# Editing a nanobody against YgiN

An isoleucine on a strand of the target, quinol monooxygenase YgiN from Acinetobacter, meets the starting nanobody in two ways: through nonpolar packing and through a backbone hydrogen bond. Beside it, a helical surface mixes phenylalanines and leucines with polar and charged side chains.

Target sequence: MSLVNILATIKFPEHKKDQAKQKLTDILQPSRDEAGNISYVLFEYKTQPNCFVFQEVWESEHAFEIHQKTAHFLSLLDYLKAHAESVDIQQLHSIDTE

Starting nanobody: EVQLQESGGGLVQAGGSLRLSCAASGSTVIIYRGGWYRQAPGKQREVVAVIQGSDSTNYVDSVKGRFTISRDNAKNTVYLQMNSLKPEDTAVYYCNVKYLGPGWKDEWGKGTLVTVSS

Predicted structure:
């Protein structure tokens, strides 16, 4: 019963940043509406606004697997393959010493 | 670096079954495409089965109804269930996994031999 923490860092060519921002923003509400989503937050770099970060928390691995099969996720994945300069997704362990 | 390890190959009589597994060791996050390919001696490597991120599957006609590809992202494993095996299925079977983690990755296994005797 362990939460799934995801950090995704995405960079686009500068000329694509506005369309990319819209496309990335479009996934937020559908992802938050998924039963297993605890949080789903998008950031852009303050000094490099063609670079974006998702911070995600899912209640289980199963919840994250369901997310990966949704239409909104698959659409975004296709967009990233065609247009992103780089994508780095990491699953993180929470550091909690209690 | 992620490494792929196939297992489950071997010698089987025609009509028999084998289950191939392809496990990724190391860090993967999203397997968005898995595939099994095969190469018989003197032939080009051919696609056998593909599973997409949507779990949509495609098969070469010669294995439809006999082979089933599946995956388990929690275990970073792609499977090929092979039923009703025929001598013409004899080949080295290779796993291919496309995944996203620290970048876009396309990895191949080293192959596992399947021999089907009549």
């Amino acid at each position: 019963m362990s939460l799934v923490n995801i950090l995704a860092t995405i960079k686009f060519p500068e000329h694509k940043k506005d369309q990319a921002k819209q496309k990335l923003t479009d996934i937020l509400q559908p992802s938050r509406d998924e039963a297993g989503n605890i949080s789903y937050v998008l950031f852009e770099y303050k000094t490099q606004p063609n670079c974006f970060v998702f911070q995600e928390v899912w209640e289980s691995e199963h919840a994250f697997e369901i997310h990966q099969k949704t239409a909104h996720f698959l659409s975004l994945l296709d967009y990233l393959k065609a247009h992103a300069e780089s994508v780095d997704i990491q699953q993180l362990h929470s550091i909690d010493t209690e | 670096e992620v490494q792929l390890q196939e297992s489950g190959g071997g010698l089987v009589q025609a009509g028999g079954s084998l289950r191939l597994s392809c496990a990724a060791s190391g860090s993967t996050v999203i397997i968005y495409r898995g595939g099994w390919y095969r190469q018989a001696p003197g032939k080009q490597r051919e696609v056998v089965a593909v599973i997409q991120g949507s779990d949509s599957t495609n098969y070469v006609d010669s294995v439809k109804g006999r082979f089933t590809i599946s995956r388990d992202n929690a275990k970073n494993t792609v499977y090929l269930q092979m039923n009703s095996l025929k001598p013409e299925d004899t080949a080295v079977y290779y796993c291919n996994v496309k995944y996203l983690g620290p970048g876009w990755k396309d990895e191949w296994g080293k192959g596992t031999l399947v021999t089907v005797s009549s």

Binding has not been measured, and every structure and effect described here is a computed prediction. Residues are numbered sequentially along each chain, not by an antibody scheme. Each round edits the binder and compares it with the baseline, the best design so far.

## Round 1

What does Y32→L do in CDR1?

Result: It comes out behind in the prediction. The tyrosine lies against target L77 and K81, whereas the leucine variant cannot be placed reliably. A shorter side chain may fail to span those residues, but there are no new contacts to check this against.

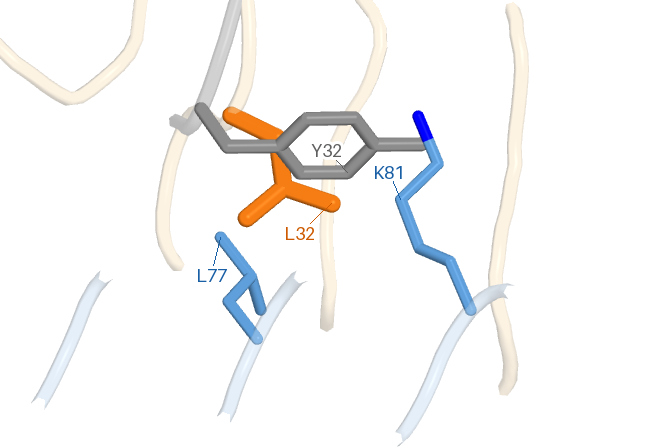
Y32→L laid onto the earlier pose near target L77 and K81, with the old side chain gray, the new one orange and target residues blue. These views use one predicted model apiece and draw its polar contacts as dashes; only those that persist from model to model count as bonds in the text.

## Round 2

How does G101→R fare in CDR3?

Result: It is expected to reduce affinity sharply. The glycine forms a backbone-to-backbone hydrogen bond with target I89, and with arginine no dependable pose emerges. Such close pairing of main chains may leave little room for a side chain, or require backbone angles that suit glycine.

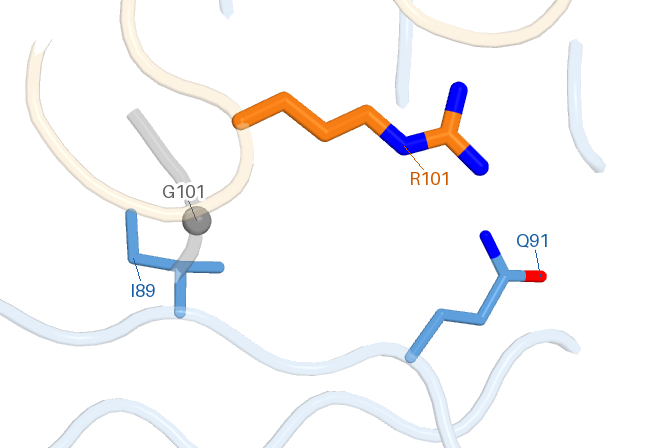
G101→R with target I89 and Q91.

## Round 3

What follows from I30→F in CDR1?

Result: The edit is expected to hurt. Isoleucine sits against target F64, Q68 and F73. Phenylalanine keeps the last two but trades F64 for L77. Both side chains are hydrophobic, so the difference probably lies in shape, with the compact branch fitting better than a flat ring.

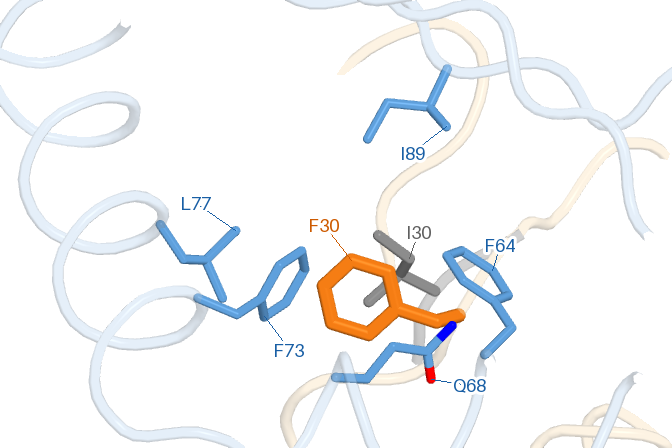
I30→F among target F64, Q68, F73, L77 and I89.

## Round 4

What happens with I30→V/G101→K, spanning CDR1 and CDR3?

Result: The pair falls far behind in the prediction. The baseline's packing at I30 and its bond from G101 to target I89 give way to an uncertain pose. Round 2 makes the loss of glycine a plausible cause, although neither edit is isolated here.

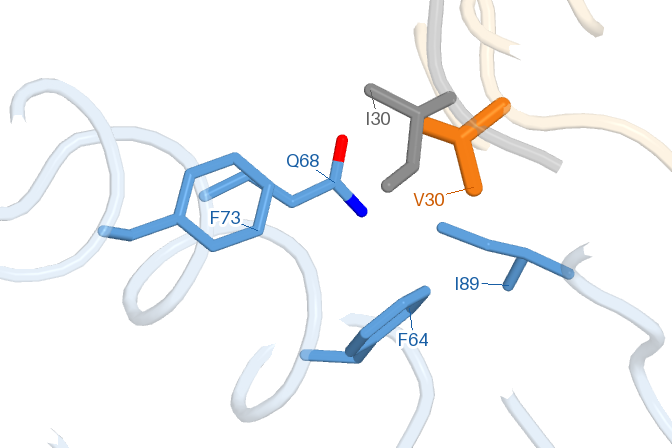
I30→V laid onto the earlier pose, with target F64, Q68, F73 and I89.

## Round 5

Does Q52→E in CDR2 make a difference?

Result: It comes out ahead in the prediction and joins the baseline. The edit swaps an amide for a negatively charged group of similar size. Neither residue keeps a consistent contact with the target, so the contacts do not explain the gain.

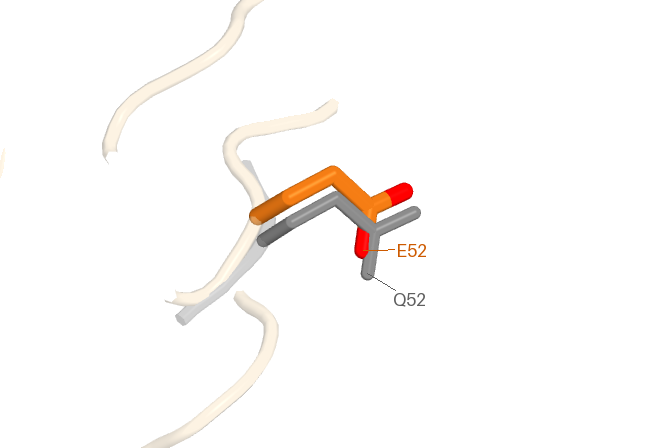
Q52→E, with no target residue near enough to draw.

## Round 6

What is the effect of G53→I, next along CDR2?

Result: It is expected to enhance affinity and is carried forward. Glycine only grazes target Q68, K69 and L74, while isoleucine settles against Q68 and L77, plausibly covering nonpolar surface that was left open.

Elsewhere, binder D55 stops packing against target K69, and binder N73 loses its hydrogen bond to target Q68. Binder D72 also no longer sits close to target E65, which may relieve repulsion between two negative charges.

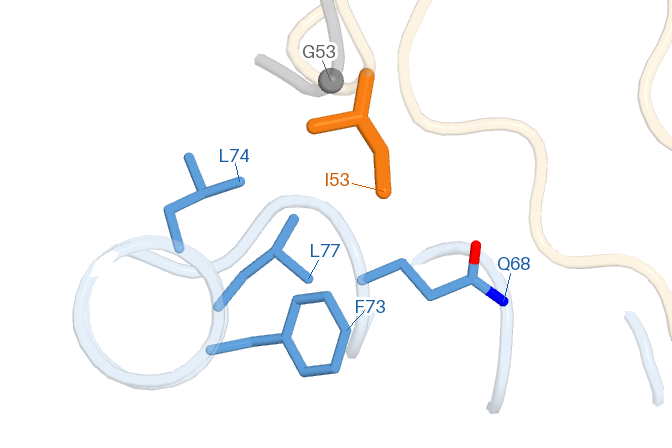
G53→I with target Q68, F73, L74 and L77.

## Round 7

How does the design respond to L100→Y in CDR3?

Result: This edit is expected to hurt. Leucine rests on V87 and I89 of the target strand. In the variant's altered pose, tyrosine lies against target Q68, F73 and L77 and hydrogen bonds to the Q68 backbone. These helical contacts apparently do not make up for the aliphatic fit on the strand.

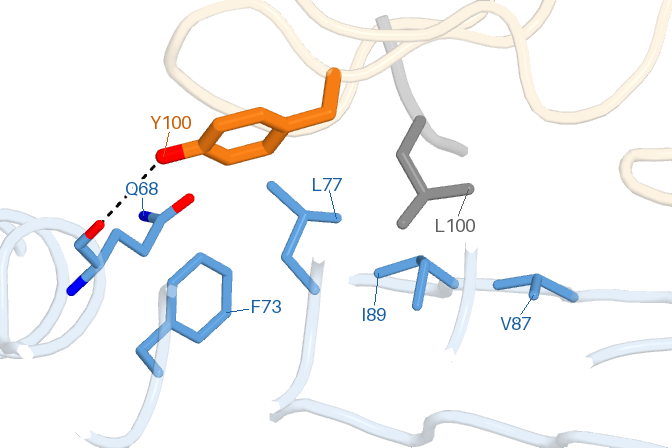
L100→Y with target Q68, F73, L77, V87 and I89.

## Round 8

What comes of T28→A/G101→T, in CDR1 and CDR3?

Result: A large reduction in affinity is expected. Position 28 has no lasting target contact before or after. The binder changes pose, and T101 merely brushes target Q68, without the backbone bond to I89. That loss points toward position 101, though a contribution from alanine cannot be excluded.

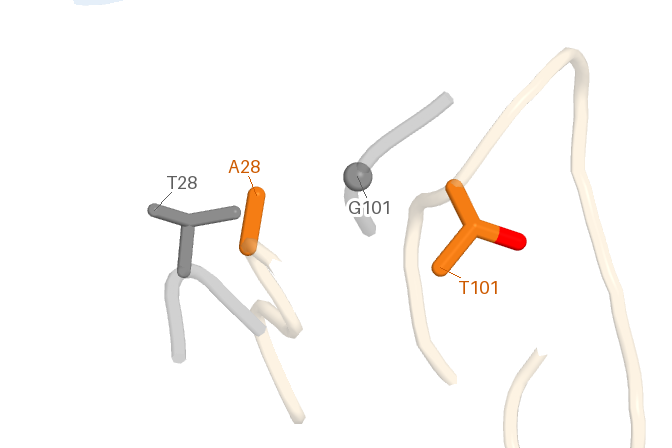
T28→A/G101→T with the old binder laid onto the new pose and no target residue near enough to draw.

## Round 9

Where does S54→I in CDR2 leave the design?

Result: Behind the baseline in the prediction. Serine lightly touches target L74, whereas isoleucine meets target L80, K81, S86 and V87 in a different pose. The added hydrophobic group may favor a placement that suits it at the expense of the rest of the interface.

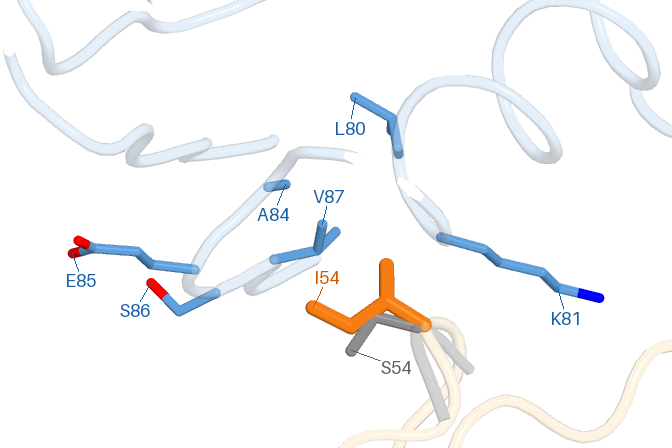
S54→I with the old binder laid onto the new pose, near target L80, K81, S86 and V87.

## Round 10

What does T28→N do in CDR1?

Result: It is expected to reduce affinity. Threonine has no regular partner on the target, while asparagine lies against target Q91. Partly burying an amide without a hydrogen bond could carry a cost, but the added contact alone does not explain the outcome.

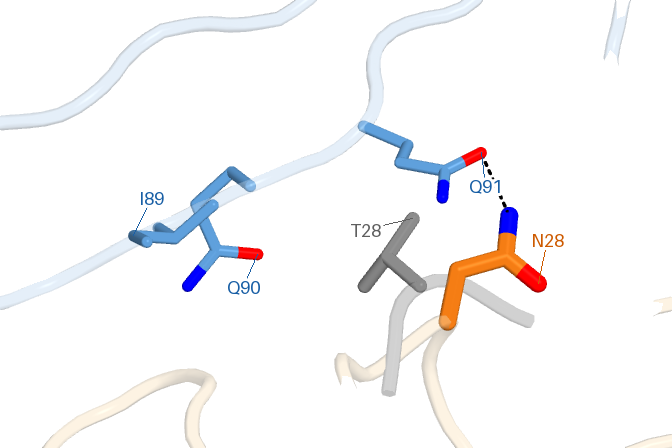
T28→N with target I89, Q90 and Q91.

## Round 11

How does G101→V in CDR3 compare with the baseline?

Result: It comes out far behind in the prediction. The pose changes, the backbone bond to target I89 disappears, and valine finds no stable contact. Since a small nonpolar residue and a long charged one both fare badly, the likely requirement is glycine's minimal size or backbone freedom.

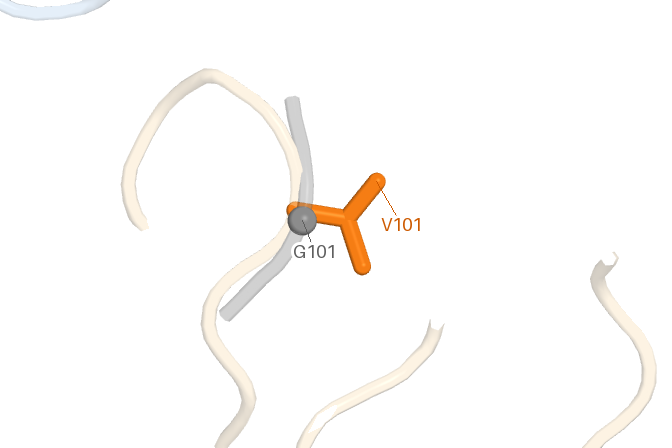
G101→V with the old binder laid onto the new pose and no target residue within drawing range.

## Round 12

What changes with I53→M in CDR2?

Result: The swap is expected to hurt. Both residues touch target Q68, but methionine exchanges L77 for F73 and L74. Isoleucine's stiffer, branched shape may fit against L77 better, and a flexible methionine generally gives up more freedom when it packs.

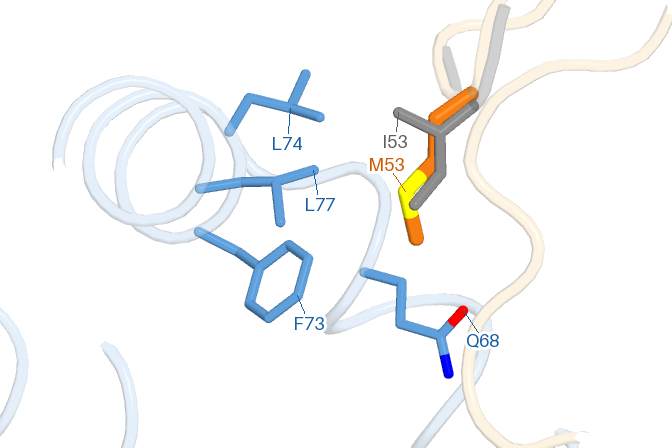
I53→M with target Q68, F73, L74 and L77.

## Round 13

How does I30→F/I53→L fare across CDR1 and CDR2?

Result: Together the edits are expected to reduce affinity greatly. In this baseline I30 touches target F64 and Q68, whereas F30 touches Q68, F73 and I89. Position 53 moves from target Q68 and L77 to F73 and L74.

The disturbance spreads: binder N73 leaves target E65, and target I89 loses both its packing with binder L100 and its backbone bond to G101. Two hydrophobic swaps thus seem enough to loosen the strand pairing, though their shares cannot be separated.

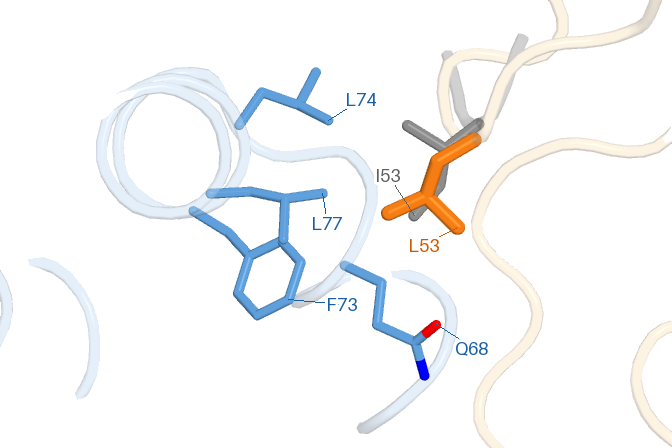
I53→L with target Q68, F73, L74 and L77.

## Round 14

What follows from T28→P/P102→S, in CDR1 and CDR3?

Result: The pair comes out ahead in the prediction, and both edits enter the baseline. P102 only skims the target strand from V87 to Q90, while serine hydrogen bonds to target D88 and Q90. A small polar residue plausibly suits these partners. Position 28 still has no persistent contact, but proline could stiffen CDR1, so neither edit can take sole credit.

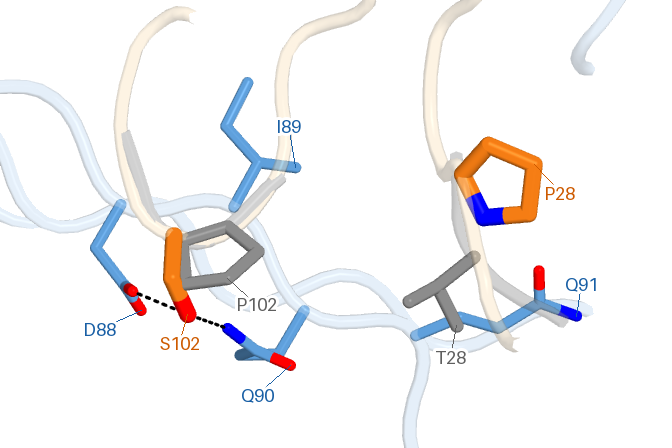
T28→P/P102→S with target D88, I89, Q90 and Q91.

## Round 15

What is the effect of G103→F in CDR3?

Result: It is expected to hurt. Glycine bonds backbone to backbone with target V87, and phenylalanine retains only a glancing touch there. The bulky residue probably keeps the two main chains from pairing while offering little packing in return.

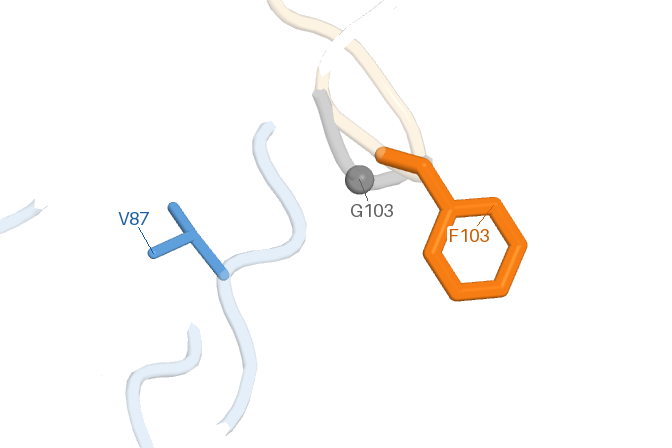
G103→F beside target V87.

## Round 16

How does the design respond to V29→Q in CDR1?

Result: It drops behind in the prediction. Valine nestles against target F64, I89 and Q90. Glutamine keeps the last two and adds a hydrogen bond to the target Q91 backbone, but loses F64. Nonpolar contact with that ring appears to be worth more than the new bond.

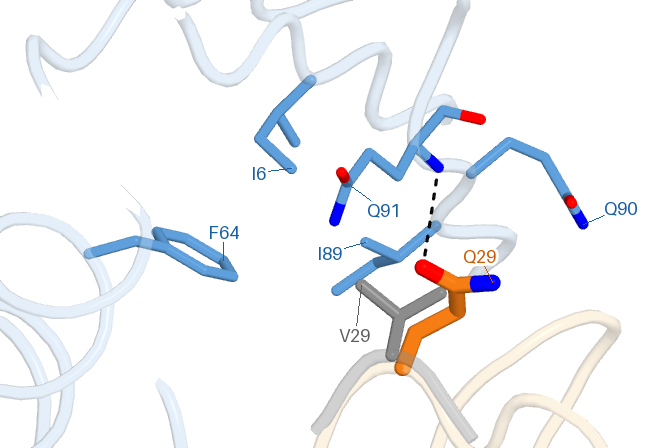
V29→Q with target I6, F64, I89, Q90 and Q91.

## Round 17

What happens with G103→P in CDR3?

Result: A steep reduction in affinity is expected. The backbone bond to target V87 goes, as do the bonds from binder G101 to target I89 and from binder S102 to target D88. Binder L100 leaves target V87, and both it and Y32 gain contact with target L77. Proline lacks an amide hydrogen and restricts the backbone, which may unravel the pairing along this stretch.

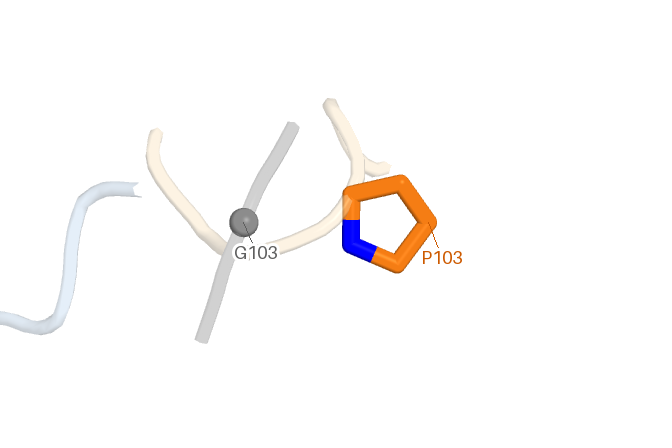
G103→P with the old binder laid onto the new pose and no target residue close enough to show.

## Round 18

Where does W104→V in CDR3 leave the design?

Result: About level in the prediction, so the baseline keeps tryptophan. Its broad ring covers target L77, L80, K81 and V87. Valine, in another pose, meets target F64, I89 and Q91 and hydrogen bonds to Q91 through its backbone. The tie may reflect a compensating arrangement, and does not show that valine can fill tryptophan's place.

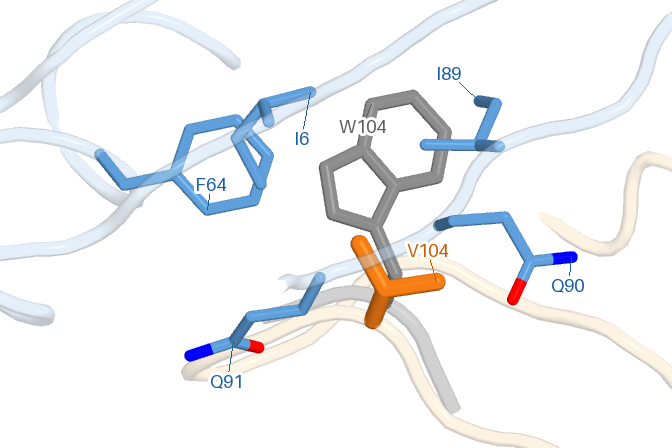
W104→V with the old binder laid onto the new pose, near target F64, I89 and Q91.

## Round 19

What comes of V29→P/S102→K, in CDR1 and CDR3?

Result: The combination is expected to hurt. Proline keeps target I89 but loses F64 and Q90, and binder I30 also parts from F64. Lysine rests against target D88 without serine's hydrogen bonds to D88 and Q90, even though its charge complements the aspartate. Either edit, or both, could be responsible.

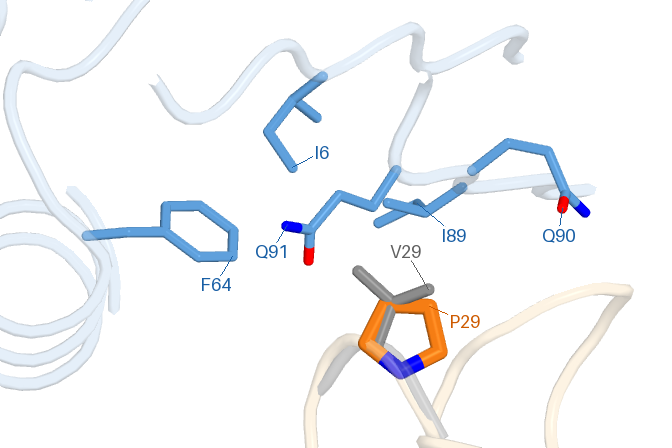
V29→P with target I6, F64, I89, Q90 and Q91.

## The final design

The best design is the baseline from round 14, which carries T28→P/Q52→E/G53→I/P102→S and comes out far ahead of the start in the prediction.

Final nanobody: EVQLQESGGGLVQAGGSLRLSCAASGSPVIIYRGGWYRQAPGKQREVVAVIEISDSTNYVDSVKGRFTISRDNAKNTVYLQMNSLKPEDTAVYYCNVKYLGSGWKDEWGKGTLVTVSS

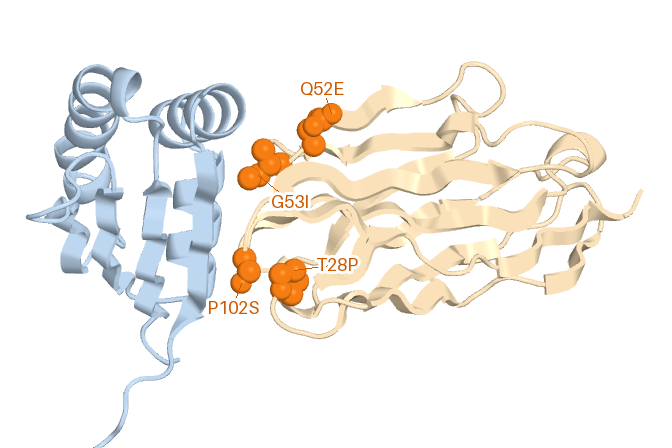
The final complex, with the target pale blue, the binder pale orange and side chains that differ from the start as orange spheres.

## What this target wants from a binder

The predictions favor a CDR3 that pairs with the target strand. In the confidently modelled final interface, binder G101 and G103 bond to the backbones of target I89 and V87. Between them, the small polar S102 bonds to target D88 and Q90. On either side, the aliphatic L100 covers target V87 and I89, and W104 reaches from the strand to the helical surface, although valine ties with it in another pose.

Around the helices, the predictions favor compact, branched hydrophobic residues: binder V29 and I30 against target F64, and binder I53 against target Q68 and L77. Binder D55 forms a salt bridge with target K69, and binder N73 hydrogen bonds to target E65, while binder R71 sits near the like charge of K69. None of those three binder positions is tested by an edit. Binder E52 is favored for reasons the contacts leave open.

The changes to avoid, by these predictions, are replacing glycine at binder positions 101 or 103, putting aromatic rings at 30 or 100, trading branched residues at 29 or 53 for long flexible ones, and adding hydrophobic bulk at 54. New contacts are seldom expected to help when they displace the strand pairing or the packing against target F64.